Engineer: How does an antibody grip a surface where charged side chains, many of them glutamates, surround a few hydrophobic ones? Burying a charge is costly unless it finds a partner. The target is a PAS domain-containing protein from Alteromonadales, and the binder is an antibody Fv.

Target: MTASIPTKFFDMLPLPILVIESSEETLNHSTVYINPSFINIIGWSLDEIPDKEHWWKTAYPDPQYQKVVERLWEVSVESKDSNNDNFVLLTVNIMTKHHGVKRFKVYTELESALSNGYYVVAFEEVGDSNYLI

Starting design: VH: QVQLQQSGPRLVRPSQTLSLTCAISGDKITKVYRAWSWIRQSPSRGLEWLGRTSYYGKWKNEYAVSVKSRITVNPDTSRNQFTLQLNSVTPEDTALYYCARDKAFTRGPVFAYWGQGTLVTVSS VL: QSALTQPASVSGSPGQSITISCTGTSSDVGNYDYFTWYQQHPDKAPKVLLYYADMRESGVSSRFSGSKSGNTASLTISGLQAEDQADYHCSSAVSKKSDVFGGGTKLTVL

Co-folded model of the target and the binder:
């Protein structure tokens, strides 16, 4: 039984949230929900990022940087264990709709917890003081 | 480093069950974002993916349509291994059999780790 | 037959460049952008060279490169060497649960 998405909870959060529906039939998972903080900070609408392929091309428009992000994912997930880990954390540069490239910590829920049929991605912007260092 | 070590009989009679085992070292079969597959190779069909098992909070098995009625892939977490069982074999099942693991978190299977191969002959 | 078509053989001389094609032929090949190239020497298991059509596996020589146009992936080997003589396989992920391999290409170094 697929649990409902807790949209009221996500809407109150100051962090951008993506919710992605997993599928056994395709690796190109669909984006099914974004919260107001995502729209305000990152800017892309569901129509612009309807699935993983659109999201990746939009977030990482430079193909060479996209390869860097792919390798960071490969390294990070190689050691993950469903018994000990709940998410993958990467720090990456993301193209925003209105404010150019910004740097985020990206928390992605491990797909091993997909008894709900979806997984959550949360974004935490790296502050300007980290940029100046 | 991830290593896959195969074992099992190399000669099987028609109508019997072909059984092979793949032992895993340098990894755990219960880790996420990877799948454990059986692939065979013959001159007439080339490389042919047969099936896989993967852990996503529960075990999921996927099998190629061509063998779906005869195949079982079973994980064994206590021994950190997985097995192939192919029932009712015919001489057309004669092939070099490999176990394989894909790369973690790729948008499609990329078979990066392979066992040493087991040539299985089906003959009376 | 395979839904991915490769030439049965190609040949080249040391130092030359050669290209091997792999073409998806049907709707049964689900994700054409996800081409993988493998090299296989006699009596050895296949080894990944490239994935996502052009992304080189760690430790693979820069002499191996890939590209994709539509449903066709290309593997290019530059500066051909004797040890490049091997079988080359392409594969593509499908949206269904099956993985698809091409028929393979035997490369002969003259």
């Amino acid at each position: 039984m697929t649990a409902s998405i807790p949209t009221k909870f996500f809407d109150m959060l100051p962090l951008p949230i993506l919710v992605i529906e997993s599928s056994e039939e395709t690796l190109n998972h669909s984006t099914v929900y974004i919260n107001p903080s995502f729209i305000n900070i990152i800017g892309w609408s569901l129509d612009e990022i309807p699935d993983k392929e659109h999201w990746w091309k939009t977030a990482y428009p430079d193909p060479q940087y996209q390869k860097v992000v792919e390798r960071l994912w490969e390294v990070s997930v190689e050691s993950k264990d469903s018994n000990n880990d709940n998410f993958v954390l990467l720090t990456v540069n993301i193209m925003t709709k209105h404010h150019g490239v910004k740097r985020f910590k990206v928390y992605t829920e491990l797909e091993s917890a997909l008894s709900n049929g979806y997984y959550v991605v949360a974004f935490e912007e790296v502050g300007d003081s980290n940029y100046l260092i | 480093q991830v290593q896959l070590q195969q074992s099992g009989p190399r000669l099987v009679r028609p109508s019997q069950t072909l059984s092979l085992t793949c032992a895993i070292s340098g990894d755990k079969i219960t880790k996420v974002y990877r799948a454990w597959s059986w692939i065979r190779q013959s001159p007439s069909r080339g490389l042919e993916w047969l099936g896989r098992t993967s852990y996503y909070g529960k075990w999921k098995n996927e099998y190629a349509v061509s063998v779906k009625s005869r195949i079982t892939v079973n994980p064994d977490t206590s021994r950190n291994q997985f097995t192939l069982q192919l029932n009712s074999v015919t001489p057309e099942d004669t092939a070099l059999y490999y176990c394989a693991r894909d790369k973690a978190f790729t948008r499609g299977p990329v078979f990066a780790y392979w066992g040493q191969g087991t040539l299985v002959t089906v003959s009376s | 037959q395979s839904a991915l078509t490769q030439p049965a053989s190609v040949s080249g001389s040391p130092g030359q460049s050669i290209t091997i094609s792999c073409t998806g032929t049907s709707s049964d090949v689900g994700n054409y952008d996800y081409f993988t190239w493998y090299q296989q020497h006699p009596d050895k298991a296949p080894k990944v060279l490239l994935y996502y059509a052009d992304m080189r596996e760690s430790g693979v020589s820069s002499r191996f490169s890939g590209s994709k146009s539509g449903n066709t992936a290309s593997l290019t080997i530059s500066g051909l060497q004797a040890e490049d003589q091997a079988d080359y396989h392409c594969s593509s992920a499908v949206s269904k649960k099956s993985d698809v391999f091409g028929g393979g290409t035997k490369l002969t170094v003259l």

Analyst: The structures and binding effects here all come from computation, not experiment. H: and L: mark the binder's heavy and light chains, each numbered sequentially, and residues without a prefix are the target's.

Engineer: What does H:Tyr33→Leu + L:Tyr34→Ser do?

Analyst: Predicted binding is about unchanged, so the start remains the working design. In CDR-H1, the tyrosine rests against Val77, Leu110 and Glu111, whereas leucine meets Tyr119. In CDR-L1, serine gives up a hydrogen bond to Glu53. The binder shifts, bringing H:Tyr56 to Ser22, His29 and Ser112, which may offset the lost contacts.

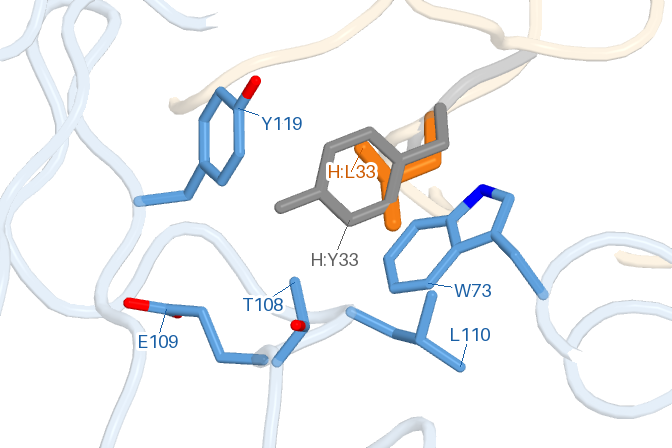
H:Tyr33→Leu near Trp73, Leu110 and Tyr119, with the old binder laid onto the new pose, the old side chain gray, the new one orange and target residues blue. Throughout, dashed lines are the polar contacts of just the one model drawn; some don't hold up in repeat predictions, and the text doesn't count them.

Engineer: And H:Ala104→Tyr + L:Met55→Phe?

Analyst: That pair is expected to hurt. The CDR-H3 alanine sits against Val77, and the CDR-L2 methionine lies along Lys67, Glu70 and Arg71. Rigid rings may fit poorly against this helix, but the variant has no reliable pose to confirm that.

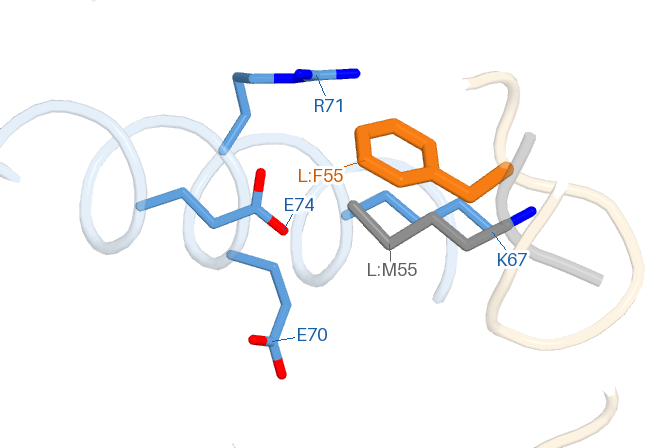
L:Met55→Phe beside Lys67, Glu70, Arg71 and Glu74.

Engineer: What about H:Lys103→Arg + L:Ser95→Lys?

Analyst: It is a predicted loss. H:Lys103 in CDR-H3 forms a salt bridge with Glu74. Arginine touches Glu74 without that bridge and brings its charge near Arg71, so repulsion may contribute. In CDR-L3, a serine that grazes Glu25 becomes a lysine with no lasting contact.

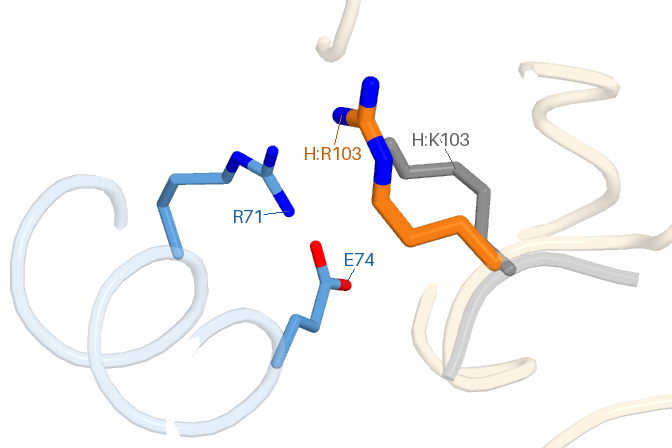
H:Lys103→Arg with Arg71 and Glu74.

Engineer: How does H:Arg34→Gly + H:Arg101→His fare?

Analyst: It is expected to hurt badly. Both arginines, in CDR-H1 and CDR-H3, form salt bridges with Glu78, and H:Arg34 also hydrogen-bonds to the backbone of Val77 and Glu78. The variant cannot be placed with confidence. Glycine and a mostly neutral histidine probably leave Glu78 without a countercharge.

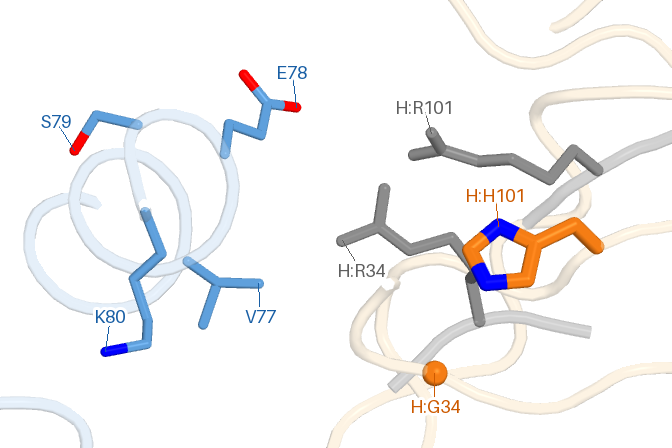
H:Arg34→Gly + H:Arg101→His around Val77, Glu78 and Lys80.

Engineer: And H:Arg34→Glu + L:Arg56→Leu?

Analyst: The predicted loss is large, and no dependable pose emerges. Glutamate would put a negative charge where arginine pairs with Glu78, plausibly repelling it. L:Arg56 in CDR-L2 bonds to Arg71 through its backbone, which leucine could in principle still do, but the effects aren't separated.

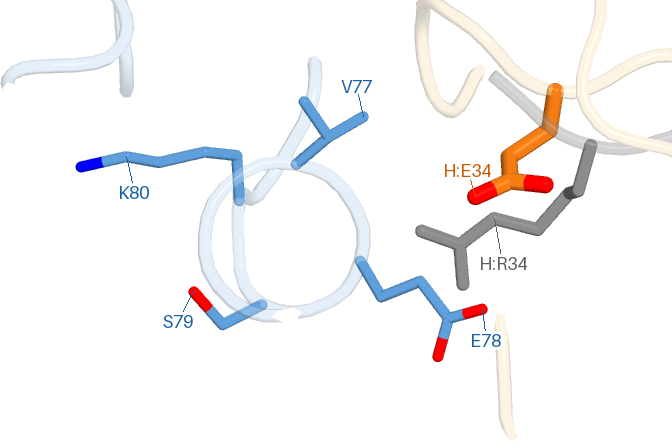
H:Arg34→Glu near Val77, Glu78 and Lys80.

Engineer: What comes of H:Asn61→Arg + H:Gly108→Ser?

Analyst: A predicted gain, and this becomes the working design. In CDR-H2, the asparagine has no steady partner, while arginine just reaches Glu24, a complementary charge. In CDR-H3, glycine and serine alike only brush Leu27. Such faint contacts explain little. The benefit may be indirect, since H:Tyr33 leaves Leu110, settles against Thr108 and Tyr119, and hydrogen-bonds to Thr108.

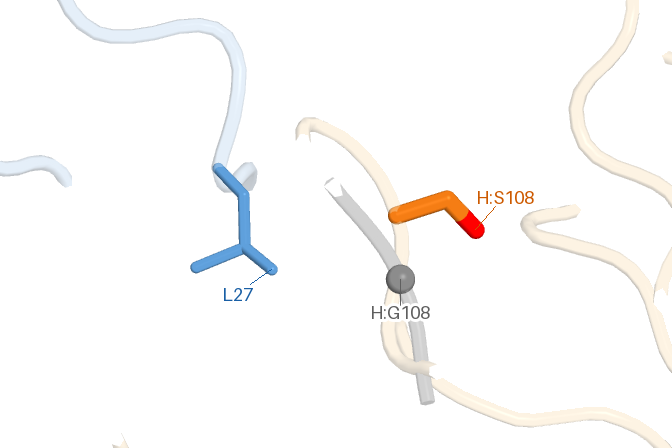
H:Gly108→Ser beside Leu27.

Engineer: What about H:Gly57→Thr + H:Phe105→Tyr?

Analyst: Together they are expected to hurt. The CDR-H2 glycine skims the loop around Ser112 and Asn116, where threonine holds no contact. The CDR-H3 phenylalanine touches Trp73 and Val77, but tyrosine keeps only Trp73, perhaps because its hydroxyl suits this nonpolar patch poorly. H:Tyr33 also returns to Leu110, losing Thr108 and Tyr119.

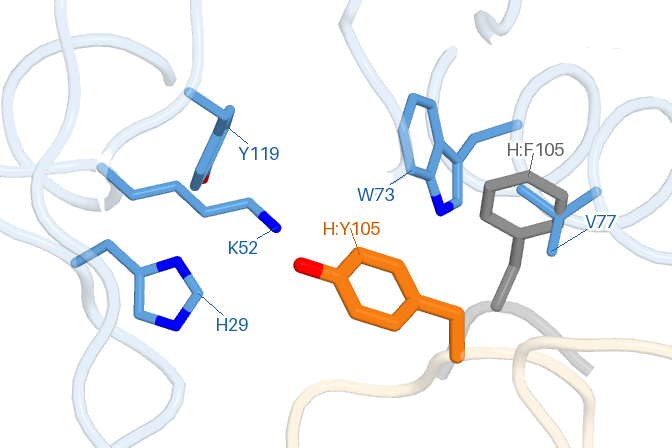
H:Phe105→Tyr near Trp73 and Val77, with the old binder laid onto the new pose.

Engineer: And L:Tyr34→Ser + L:Met55→Phe?

Analyst: That brings a large predicted loss. It removes the hydroxyl that bonds to Glu53 and the flexible chain lying against Lys67 and Arg71. Both variants containing L:Phe55 lack a trustworthy pose, while L:Ser34 appears earlier without net harm. Suspicion therefore leans toward the phenylalanine.

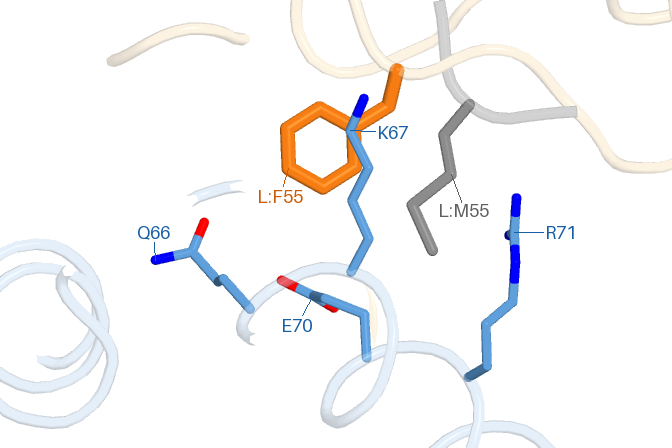
L:Met55→Phe with Gln66, Lys67, Glu70 and Arg71.

Engineer: How does H:Lys58→His + L:Tyr51→Ser compare?

Analyst: It is expected to hurt greatly, and its placement is uncertain. H:Lys58 in CDR-H2 leans on Asn116, while the framework residue L:Tyr51 lies against Glu74 and hydrogen-bonds to it. Serine keeps a hydroxyl but is probably too short to deliver it there. The histidine may cost something too.

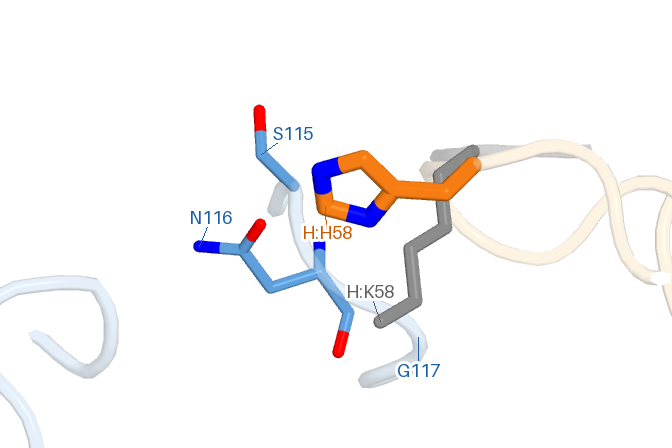
H:Lys58→His near Ser115, Asn116 and Gly117, with the variant laid onto the earlier design's pose.

Engineer: What does H:Phe105→Leu + H:Thr106→Pro do?

Analyst: This CDR-H3 pair is expected to help, and both edits join the working design. Leucine lies against Glu74 instead of the phenylalanine's Trp73 and Val77. Where threonine only grazes Leu27, Lys52 and Glu74, proline nestles against Trp56, Glu70 and Trp73, and its backbone accepts a hydrogen bond from Lys52. The backbone of H:Ala104 also gains a bond to Trp73. Proline's ring suits aromatic faces and may stiffen the loop, though the leucine could be what makes room.

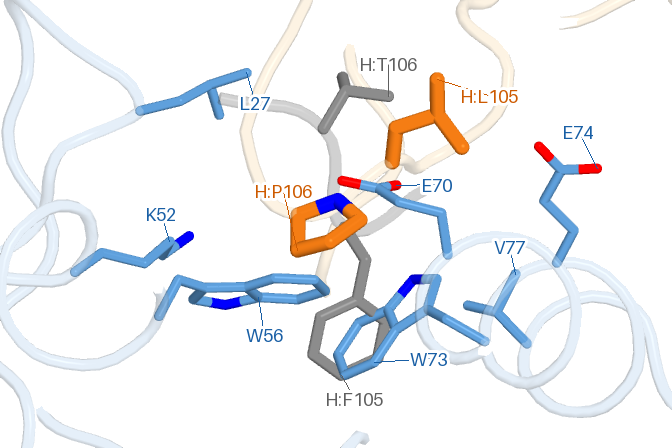
H:Phe105→Leu + H:Thr106→Pro among Lys52, Trp56, Glu70, Trp73 and Glu74.

Engineer: And H:Gly57→Asn + H:Arg107→Thr?

Analyst: A large loss is predicted. H:Arg107 in CDR-H3 forms a salt bridge with Glu70 and a hydrogen bond with Gln66. Threonine still touches Lys52 and Trp56, but loses Gln66 and offers Glu70 only an uncharged hydrogen bond. The asparagine gains a bond to the backbone of Ser112, while H:Val32 loses its backbone pairing with Leu110. The missing charge and the disturbed CDR-H1 are both plausible causes.

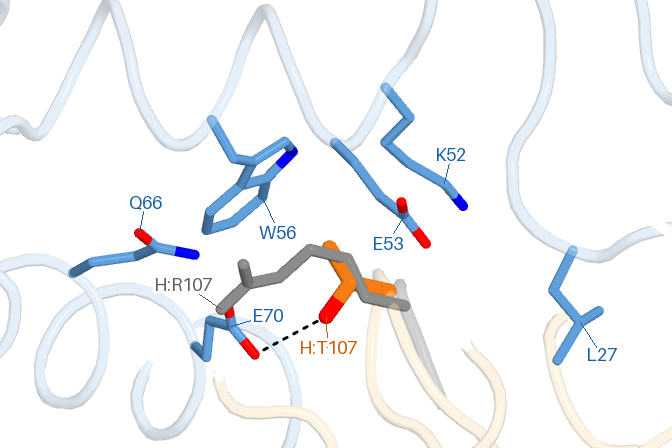
H:Arg107→Thr near Lys52, Trp56, Gln66 and Glu70.

Engineer: What about H:Tyr33→Leu + L:Lys96→Gly?

Analyst: The result is a predicted gain, so the working design takes both. Leucine keeps the tyrosine's contacts with Trp73, Thr108, Leu110 and Tyr119, giving up its hydrogen bond to the Glu109 backbone. In CDR-L3, glycine drops faint contacts with Glu25 and Thr26. The backbones of H:Tyr56 and H:Gly57 gain bonds to Ser112, although H:Arg34 and H:Lys60 lose theirs to Val77 and Ser22. A smaller hydrophobic residue may let CDR-H2 settle, since H:Tyr56 gains that bond in both H:Leu33 variants. The earlier one is neutral overall, though, so the accompanying edit or the surrounding design probably matters.

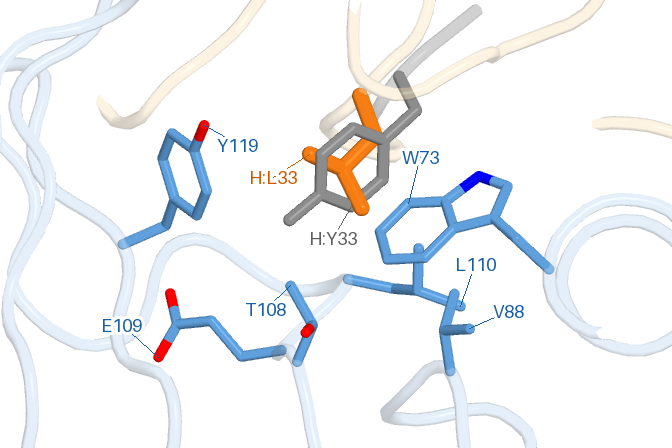
H:Tyr33→Leu among Trp73, Thr108, Leu110 and Tyr119.

Engineer: How does H:Arg107→Thr + L:Ser95→Lys fare?

Analyst: It is expected to hurt severely. Here the arginine bridges to Glu53 and Glu70, rests on Trp56 and bonds to Gln66, whereas threonine merely touches Lys52 and Glu53. Neither L:Ser95 nor its replacement holds a steady contact. With both H:Thr107 variants faring so poorly, the arginine's reach and charge look important.

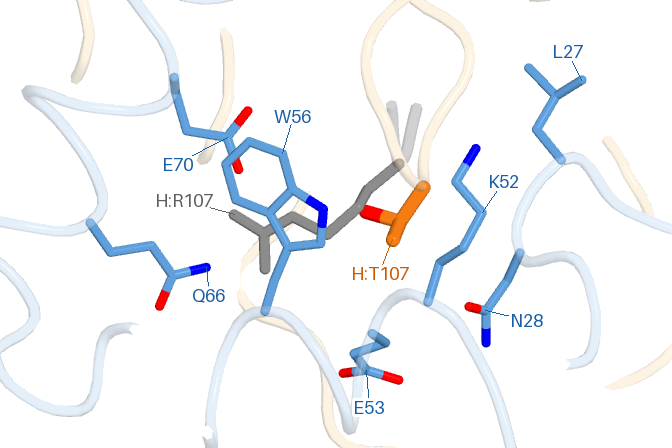
H:Arg107→Thr with Lys52, Glu53, Trp56, Gln66 and Glu70.

Engineer: And H:Ala104→Tyr + L:Asn31→Ser?

Analyst: That gives a large predicted loss. Tyrosine keeps the backbone bond to Trp73 but loses the alanine's contact with Val77. Elsewhere, H:Val32 parts from Ser112, H:Leu33 from Trp73 and H:Tyr56 from Gly117. The CDR-L1 position has no stable contact before or after. The ring's bulk probably unsettles the interface, which would fit the earlier H:Tyr104 variant too.

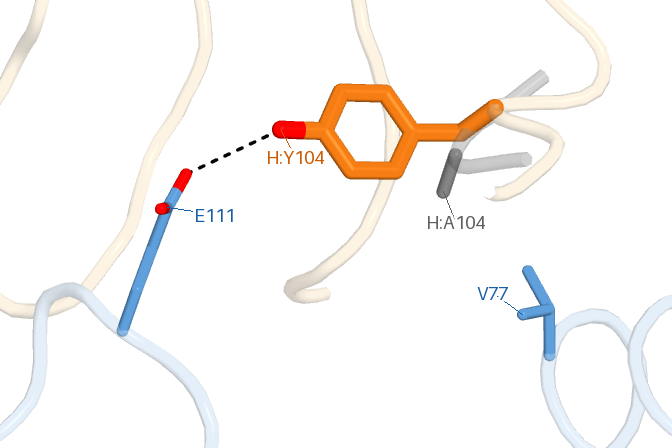
H:Ala104→Tyr beside Val77 and Glu111.

Engineer: Which design comes out best overall?

Analyst: The one carrying H:Tyr33→Leu + H:Asn61→Arg + H:Phe105→Leu + H:Thr106→Pro + H:Gly108→Ser + L:Lys96→Gly. It is a large predicted gain over the start, with a confidently modelled interface.

Its sequence: VH: QVQLQQSGPRLVRPSQTLSLTCAISGDKITKVLRAWSWIRQSPSRGLEWLGRTSYYGKWKREYAVSVKSRITVNPDTSRNQFTLQLNSVTPEDTALYYCARDKALPRSPVFAYWGQGTLVTVSS VL: QSALTQPASVSGSPGQSITISCTGTSSDVGNYDYFTWYQQHPDKAPKVLLYYADMRESGVSSRFSGSKSGNTASLTISGLQAEDQADYHCSSAVSGKSDVFGGGTKLTVL

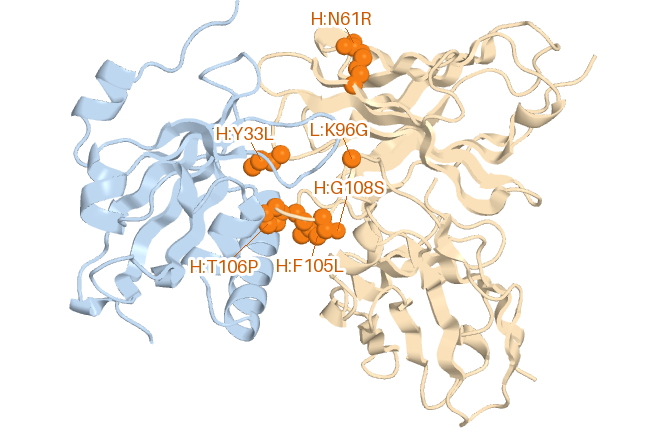
The whole final complex, with the target pale blue, the binder pale orange and side chains that differ from the start as orange spheres.

Engineer: So what does this target want from a binder?

Analyst: The edits come in pairs, so individual roles are inferences. The predictions favor positive side chains that reach the helical glutamates: H:Arg107 for Glu53 and Glu70, H:Lys103 for Glu74, and H:Arg101 for Glu78. Hydrogen bonds from L:Tyr34, L:Tyr51, L:Tyr52 and H:Tyr113 serve those same acids.

They also favor compact nonpolar residues: H:Pro106 against Trp56 and Trp73 with H:Leu105 beside it, H:Ala104 against Val77, and H:Leu33 among Trp73, Leu110 and Tyr119. Flexible L:Met55 suits Lys67 and Arg71, while H:Val32, H:Tyr56 and H:Gly57 hold the loop from Leu110 to Gly117 through backbone bonds.

They disfavor variants that put aromatic rings in place of H:Ala104 or L:Met55, enlarge H:Gly57, shorten H:Arg107 or L:Tyr51, or move positive charge toward Arg71. Replacing H:Arg34 also looks risky, although it has no steady contact in the final model. Above all, the predictions favor giving each covered glutamate a partner while fitting small hydrophobic groups against the aromatic patch.